# Reading the interface between a helical minibinder and MntR

The starting design is a 67-residue minibinder, modelled with two helices and a short loop lying against the transcriptional regulator MntR.

Target sequence: MIHESGEDYLETILLLQNETGSVRSIDIARKLGYTKASISRAMSILKKSEYIVIDGEGQIILTEKGLHKAKDVYERHQLITTYLVSALGVSMETASEDACRIEHVISEESFEKIKKYVNSL

Starting binder sequence: SEAEYREALKQARLLLRMLKQQLAKLGGDKAAIAAATRSFMRVVKHKYPAQTYRILRPLVEEYLASQ

This is the structural model for those sequences.
């Protein structure tokens, strides 16, 4: 089990992997605007929890566990963002920020209702 | 892959509809529309797959040009 920030990092790693094919700590720091030290600590936690491995050249690679978690977090974020914008009229910027918080705490029942609404669009 | 492209296209079309809905509330105010579009596209660039962003960007440009 990892904190919300760990899940946000996994999502970011997934997006960067799809964008460039390789991910290093500097890429994450640049994308998120965080210090290298903060990223290094976060990567150490993710590695210890077996969500990532770091190869001898410093590439960050999602494990099978990490990839599954990153895809799940990504899907939840996108569905909640879409709901807040489409159903409630929340601005995209606010909706995305709120979705990052909501996706970690929302019940499965509530999430399934949101998913059903968004899939009907 | 083709499946990945279809998913990105579906996502880009949804995002375009969401943007149009938000811009419709601005009543033709060009400065407000430009600012809202920029903010919307910044989120897409940061939180969505690169392929989705690449598909969406020209669609948004075409839509704005038609207004």
């Amino acid at each position: 089990m990892i904190h919300e920030s760990g899940e946000d990092y996994l999502e970011t790693i997934l997006l960067l992997q799809n964008e460039t094919g390789s991910v290093r700590s500097i890429d994450i720091a640049r994308k998120l605007g965080y210090t290298k030290a903060s990223i290094s600590r976060a990567m150490s936690i993710l590695k210890k929890s077996e969500y990532i491995v770091i190869d001898g050249e410093g590439q960050i690679i999602l494990t099978e566990k990490g990839l599954h978690k990153a895809k799940d977090v990504y899907e939840r974020h996108q569905l909640i963002t879409t709901y807040l914008v489409s159903a409630l009229g929340v601005s995209m910027e606010t909706a995305s920020e709120d979705a990052c918080r909501i996706e970690h705490v929302i019940s499965e029942e509530s999430f399934e209702k949101i998913k059903k609404y968004v899939n009907s669009l | 892959s083709e499946a990945e492209y279809r998913e990105a296209l579906k996502q880009a079309r949804l995002l375009l509809r969401m943007l149009k809905q938000q811009l419709a509330k601005l009543g033709g105010d060009k400065a407000a529309i430009a600012a809202a579009t920029r903010s919307f596209m910044r989120v897409v660039k940061h939180k969505y797959p690169a392929q989705t962003y690449r598909i969406l960007r020209p669609l948004v440009e075409e839509y704005l040009a038609s207004q």

On the binder's helix 1, Gln11 hydrogen bonds to target Tyr74, Leu14 rests against target Thr82, and Met18 covers target Thr82 and Val85. Binder Gln22 also touches Val85 and bonds to the backbone of target Val90.

On helix 2, binder Phe40 and Val43 sit against target Met92, while Ser39 bonds to target Glu93. The backbones of binder His46 and Lys47 bond to target Lys31 and Gln78, respectively. In the following loop, binder Tyr48 meets target Gln78 and Met92, and Pro49 meets target Leu15 and Tyr74. Binder Ala50 begins helix 3 beside target Glu19.

All structures and outcomes here are computed from models of the interface, with nothing measured. Mutations are always in the binder, and each variant is compared with the template, meaning the best design up to that point.

## Helix 1 and the loop after helix 2

Binding-wise, the L14Y+M18S variant is predicted to be severely impaired. In the template, binder Leu14 and Met18 lay flexible, nonpolar side chains over target Thr82 and Val85. The variant yields no reliable bound arrangement, so its contacts cannot be read. A bulky ring at 14 might crowd the surface, and a small serine at 18 might leave it uncovered, but their effects cannot be separated.

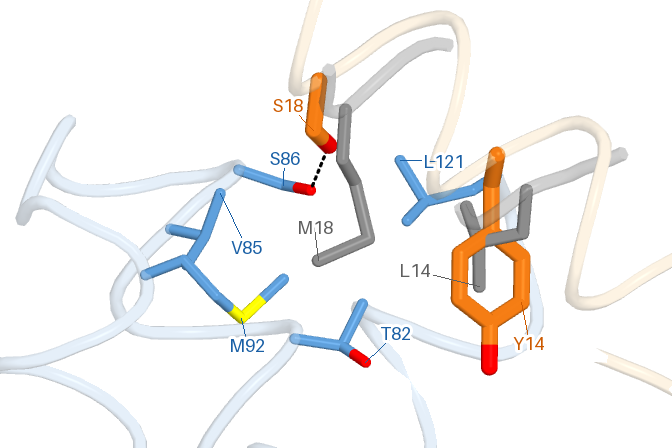
L14Y+M18S near target Thr82 and Val85, with old side chains in gray, new ones in orange and target residues in blue. Here and below, any dashes link polar atoms that lie close in one sampled model; the description keeps to bonds found in a majority of the models.

With P49S, the binder is predicted to hold the target about as firmly as before. Binder Pro49 sits against target Leu15 and Tyr74, whereas serine only grazes them. Proline's modest contact appears dispensable. The starting design remains the template.

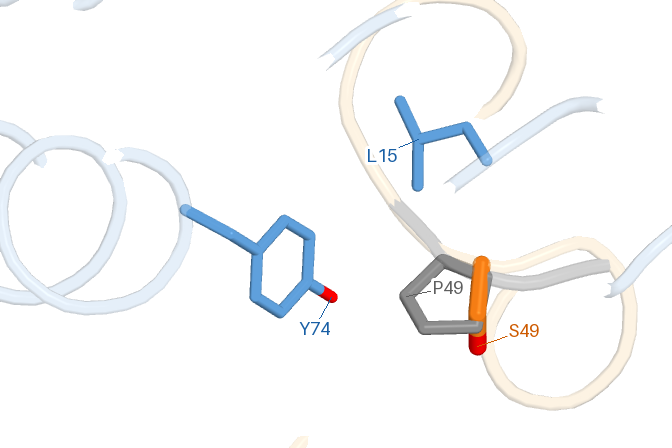
P49S beside target Leu15 and Tyr74.

The binder with Q11E+Q22E is a stronger predicted hit than the template. Binder Glu11 keeps the hydrogen bond to target Tyr74. Binder Glu22 leaves target Val85 and Val90 to lie against Ser91 and bond to the backbone of Met92, while binder Gln21 gains a bond to the Val85 backbone.

Target Met92 lies at the start of a helix, where exposed backbone NH groups often welcome a carboxylate. That is a plausible source of the gain, although the mutations arrive together. Both are carried forward in the new template.

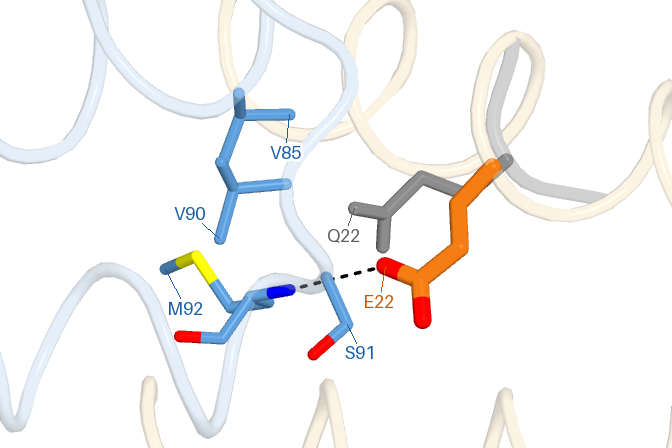
Q22E among target Val85, Val90, Ser91 and Met92.

## The end of helix 2 and the opposite rim

For binding, the K47R variant is predicted to be essentially unchanged. Like lysine, binder Arg47 lies against target His77 and bonds through its backbone to target Gln78. It adds a salt bridge to the target's own Glu11, but the cost of ordering and desolvating charged side chains may cancel the benefit. Lys47 stays.

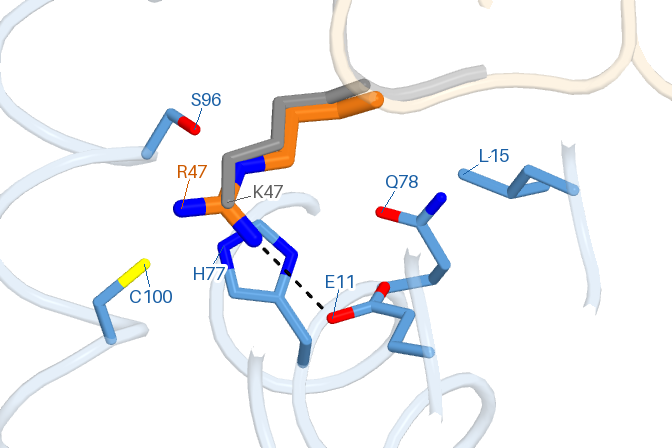
K47R near target Glu11, His77 and Gln78.

With H46Y+Y48V, the modelled binder holds the target far less firmly. Binder His46 only brushes target Leu15 and Lys31, and tyrosine there makes fuller contact with Lys31, including a backbone hydrogen bond. Meanwhile, binder Val48 loses Tyr48's hydrogen bond to target Gln78 and its packing against Gln78 and Met92. Losing the long aromatic side chain is the likelier problem, though this pair cannot establish that.

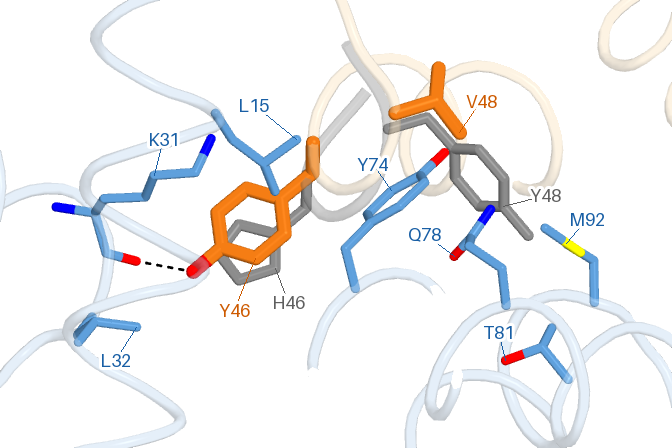
H46Y+Y48V with target Lys31, Gln78 and Met92.

The E22I binder comes out as a weaker predicted hit than the template. Binder Ile22 settles against target Val85, giving up glutamate's contact with Ser91 and its bond to the Met92 backbone. Binder Gln21 and Lys25 also lose their bonds to the backbones of target Val85 and Gly89.

New contacts do appear, including binder Met18 with target Met92 and binder Gln21 with target Ser86. They apparently cannot make up for the lost bonds, which suggests this rim needs a polar partner.

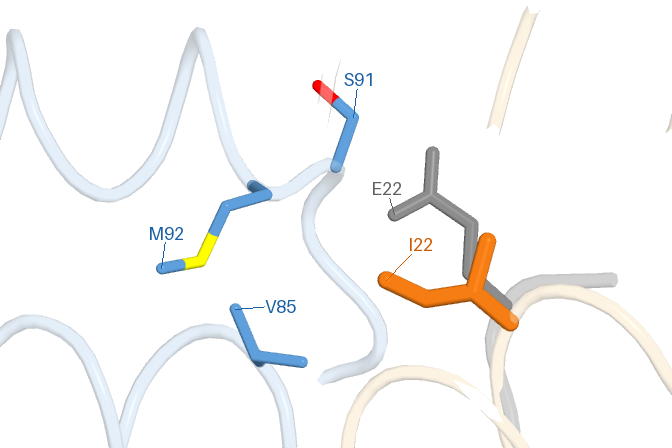
E22I beside target Val85, Ser91 and Met92.

Binding-wise, H46R+K47V is predicted to be heavily impaired. Binder Arg46 makes only glancing contact with the target. Binder Val47 touches target His77 and Gln78, but its backbone bond moves from Gln78 to Tyr74.

The disturbance spreads: binder Glu11 switches from target Tyr74 to Gln78, Tyr48 loses its bond to Gln78, and Gln21 loses its bond to target Val85. Despite extra packing by binder Leu14 and Met18, this looks like an unfavorable shift of the interface, attributable to either mutation or both.

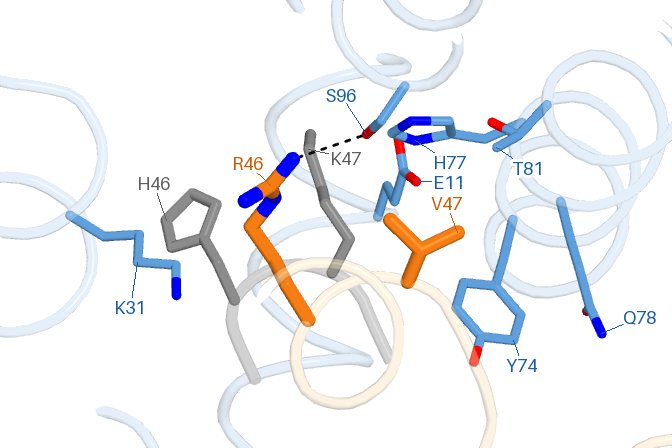
H46R+K47V near target Lys31, Tyr74, His77 and Gln78.

## Contacts around target Tyr74, Gly89 and Met92

With E11Q+K25P, the binder is expected to grip the target about as firmly as the template does. Binder Gln11 still bonds to target Tyr74, while Pro25 has no lasting target contact to replace Lys25's bond to the Gly89 backbone. Unless the effects cancel, neither the charge at 11 nor that bond matters much. This also points toward Q22E as the useful half of the earlier pair.

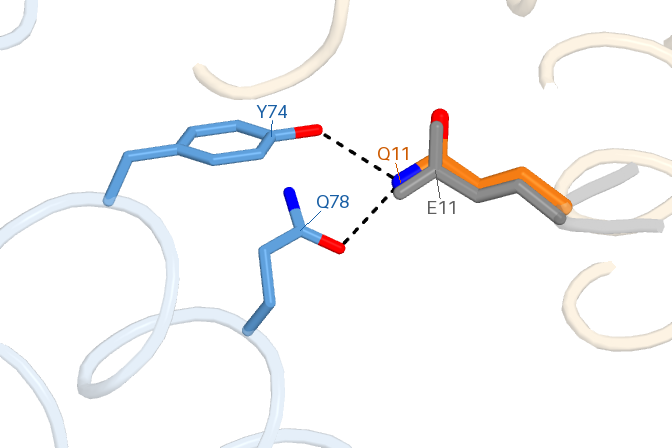
E11Q beside target Tyr74 and Gln78.

The binder with M18Y+V43I is a much weaker predicted hit. Both larger side chains keep their old partners and reach further, binder Tyr18 to target Ser86 and binder Ile43 to target Ser96. Elsewhere, however, binder Glu11 and Gln21 lose their bonds to target Tyr74 and Val85, and binder Tyr48 comes away from target Met92. Added bulk at one or both sites may prop the surfaces apart.

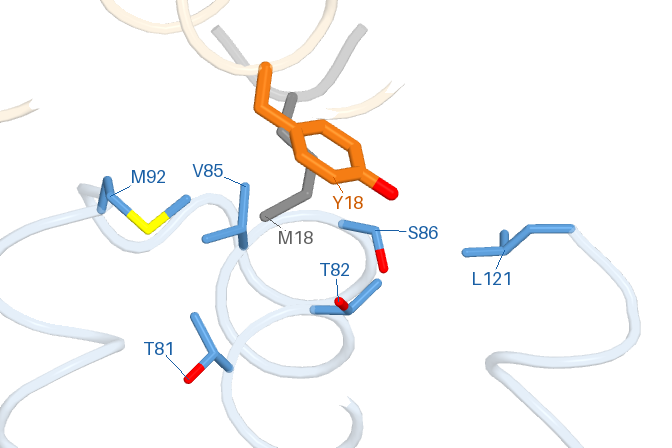
M18Y against target Thr82, Val85 and Ser86.

In binding terms, the V43K variant is predicted to be impaired. Binder Val43 fits against target Met92 and Glu93, whereas lysine touches Met92 and Ser96. It forms no salt bridge with the nearby target glutamates. A compact nonpolar group seems to suit this spot better than a long side chain with an unpaired charge.

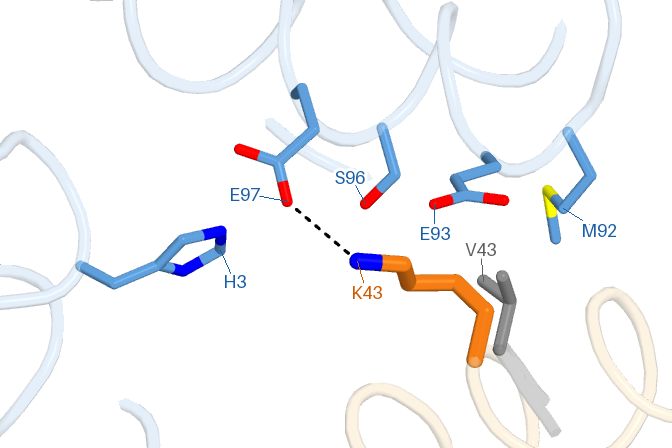
V43K near target Met92, Glu93, Ser96 and Glu97.

With K25G, the computed hold on the target is about as firm as before. Removing the side chain at binder position 25 removes the bond to the target Gly89 backbone, and nothing steady replaces it. As with proline, this peripheral bond appears expendable. The template keeps Lys25.

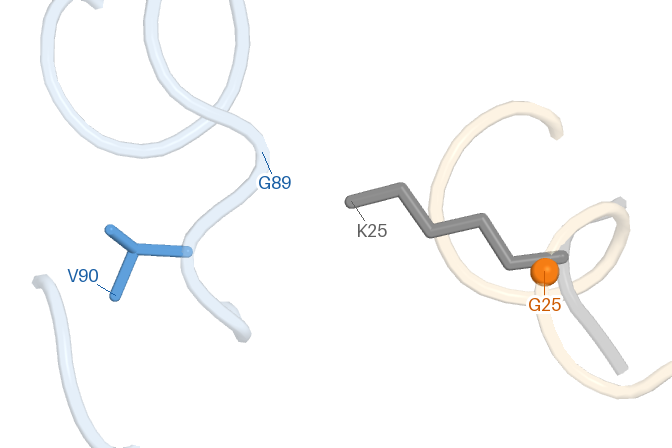
K25G beside target Gly89 and Val90.

## The binder loop and its flanking contacts

The Y48T binder is a far weaker predicted hit than the template. Binder Tyr48 combines a hydrogen bond to target Gln78 with packing against Gln78 and Met92. With threonine, the model finds no trustworthy placement for the binder. Threonine retains a hydroxyl but presumably lacks the reach and surface of the ring. This single mutation supports the suspicion about Y48V.

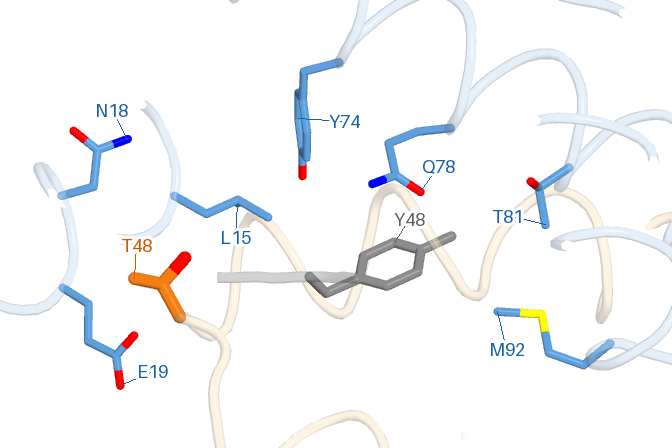
Y48T laid onto the template's pose, near target Tyr74, Gln78 and Met92.

Binding-wise, the E22R+K45S variant is predicted to be impaired. Binder position 45 only skims target Lys31 with either side chain. Binder Arg22 still touches target Ser91 but bonds to the backbone of Gly89 in place of Met92, and binder Gln21 and Lys25 lose their backbone partners on the target. Arginine donates hydrogen bonds where glutamate accepts them, so E22R is the likelier cause, though it is not isolated.

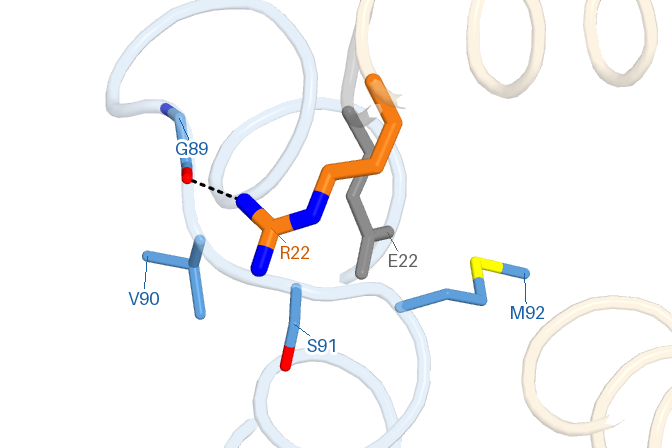
E22R along target Gly89, Val90, Ser91 and Met92.

With K25Q+H46N, the binder is predicted to hold the target more firmly. Binder Gln25 bonds to the target Gly89 backbone just as lysine does, and Asn46, like histidine, only brushes target Leu15 and Lys31. The contacts do not explain the gain, and neither mutation can be credited alone. Both enter the template.

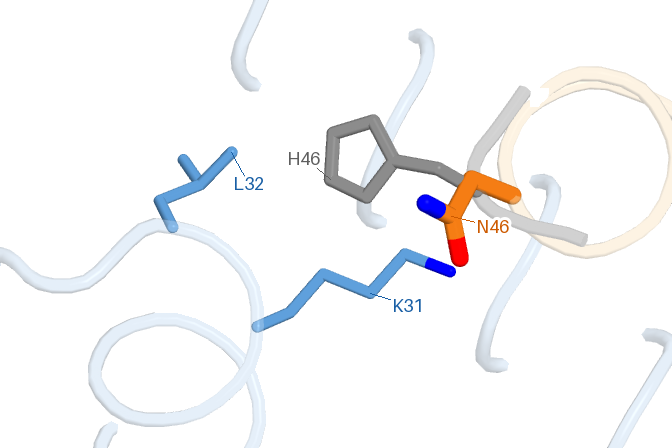
H46N beside target Lys31 and Leu32.

On this new template, the binder with K47R is a comparable predicted hit. Binder Arg47 keeps the backbone bond to target Gln78, forms a salt bridge with target Glu11, and both touches and bonds to target His77. However, binder Tyr48 loses its bond to Gln78, and Gln25 loses its bond to target Gly89. Gains and losses may offset each other, and Lys47 again stays.

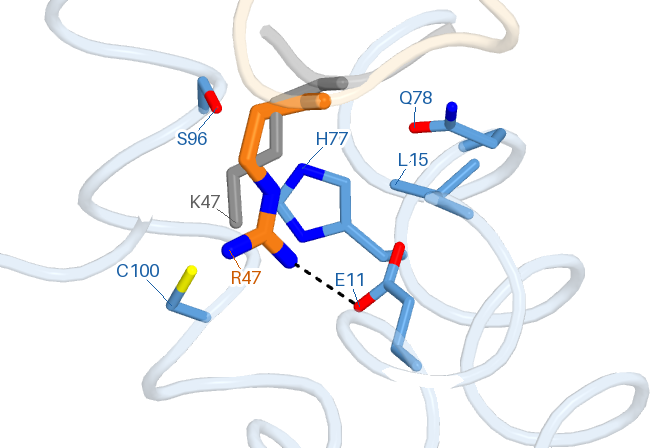
K47R with target Glu11, His77 and Gln78.

For binding, the P49F variant is predicted to be improved. In the template, binder Pro49 rests only against target Tyr74. Phenylalanine spreads across target Leu14, Leu15, Asn18 and Tyr74, and its backbone bonds to Tyr74. Binder Ser39 gains a bond to target Glu93 and the Ala50 backbone gains one to target Asn18, while binder Gln25 lets go of target Gly89.

Since serine here brings no gain, simply removing proline seems insufficient. The ring probably helps by covering a largely nonpolar patch. P49F is carried forward.

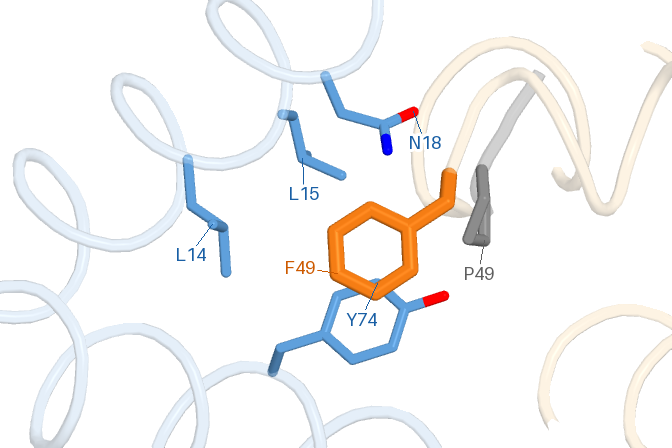
P49F among target Leu14, Leu15, Asn18 and Tyr74.

## The assembled interface

The best design overall is Q11E+Q22E+K25Q+H46N+P49F. It is predicted to bind far better than the starting design, and its interface is modelled with confidence.

Final binder sequence: SEAEYREALKEARLLLRMLKQELAQLGGDKAAIAAATRSFMRVVKNKYFAQTYRILRPLVEEYLASQ

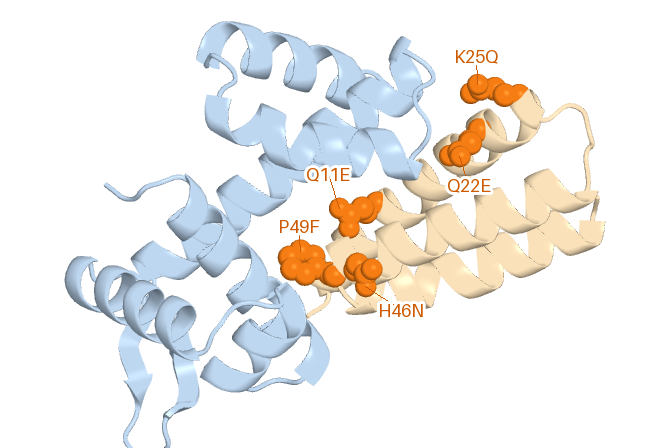
The whole final complex, with the target in pale blue, the binder in pale orange and side chains that differ from the start as orange spheres.

## What MntR wants from a binder

The predictions favor aromatic side chains in the binder's loop: Tyr48 against target Gln78 and Met92, and Phe49 over the patch around target Leu15 and Tyr74. At the rim, they favor binder Glu22 at the backbone of target Met92, with Gln21 bonding to the target Val85 backbone.

The modelled core keeps moderate nonpolar side chains, binder Leu14, Met18 and Val43, with the untested Phe40 alongside, over target Thr82, Val85 and Met92. Binder position 11 appears to accept glutamate or glutamine, and 47 lysine or arginine. Position 25 is tolerant, though Gln25 and Asn46 are favored as a pair.

The predictions argue against short side chains at binder position 48, lysine at 43, and isoleucine or probably arginine at 22. On evidence from paired mutations only, they also discourage resizing the core residues or changing 46 and 47 to arginine and valine. Extra contacts are most promising when the existing hydrogen bonds around target Tyr74, Gln78, Val85 and Met92 survive them.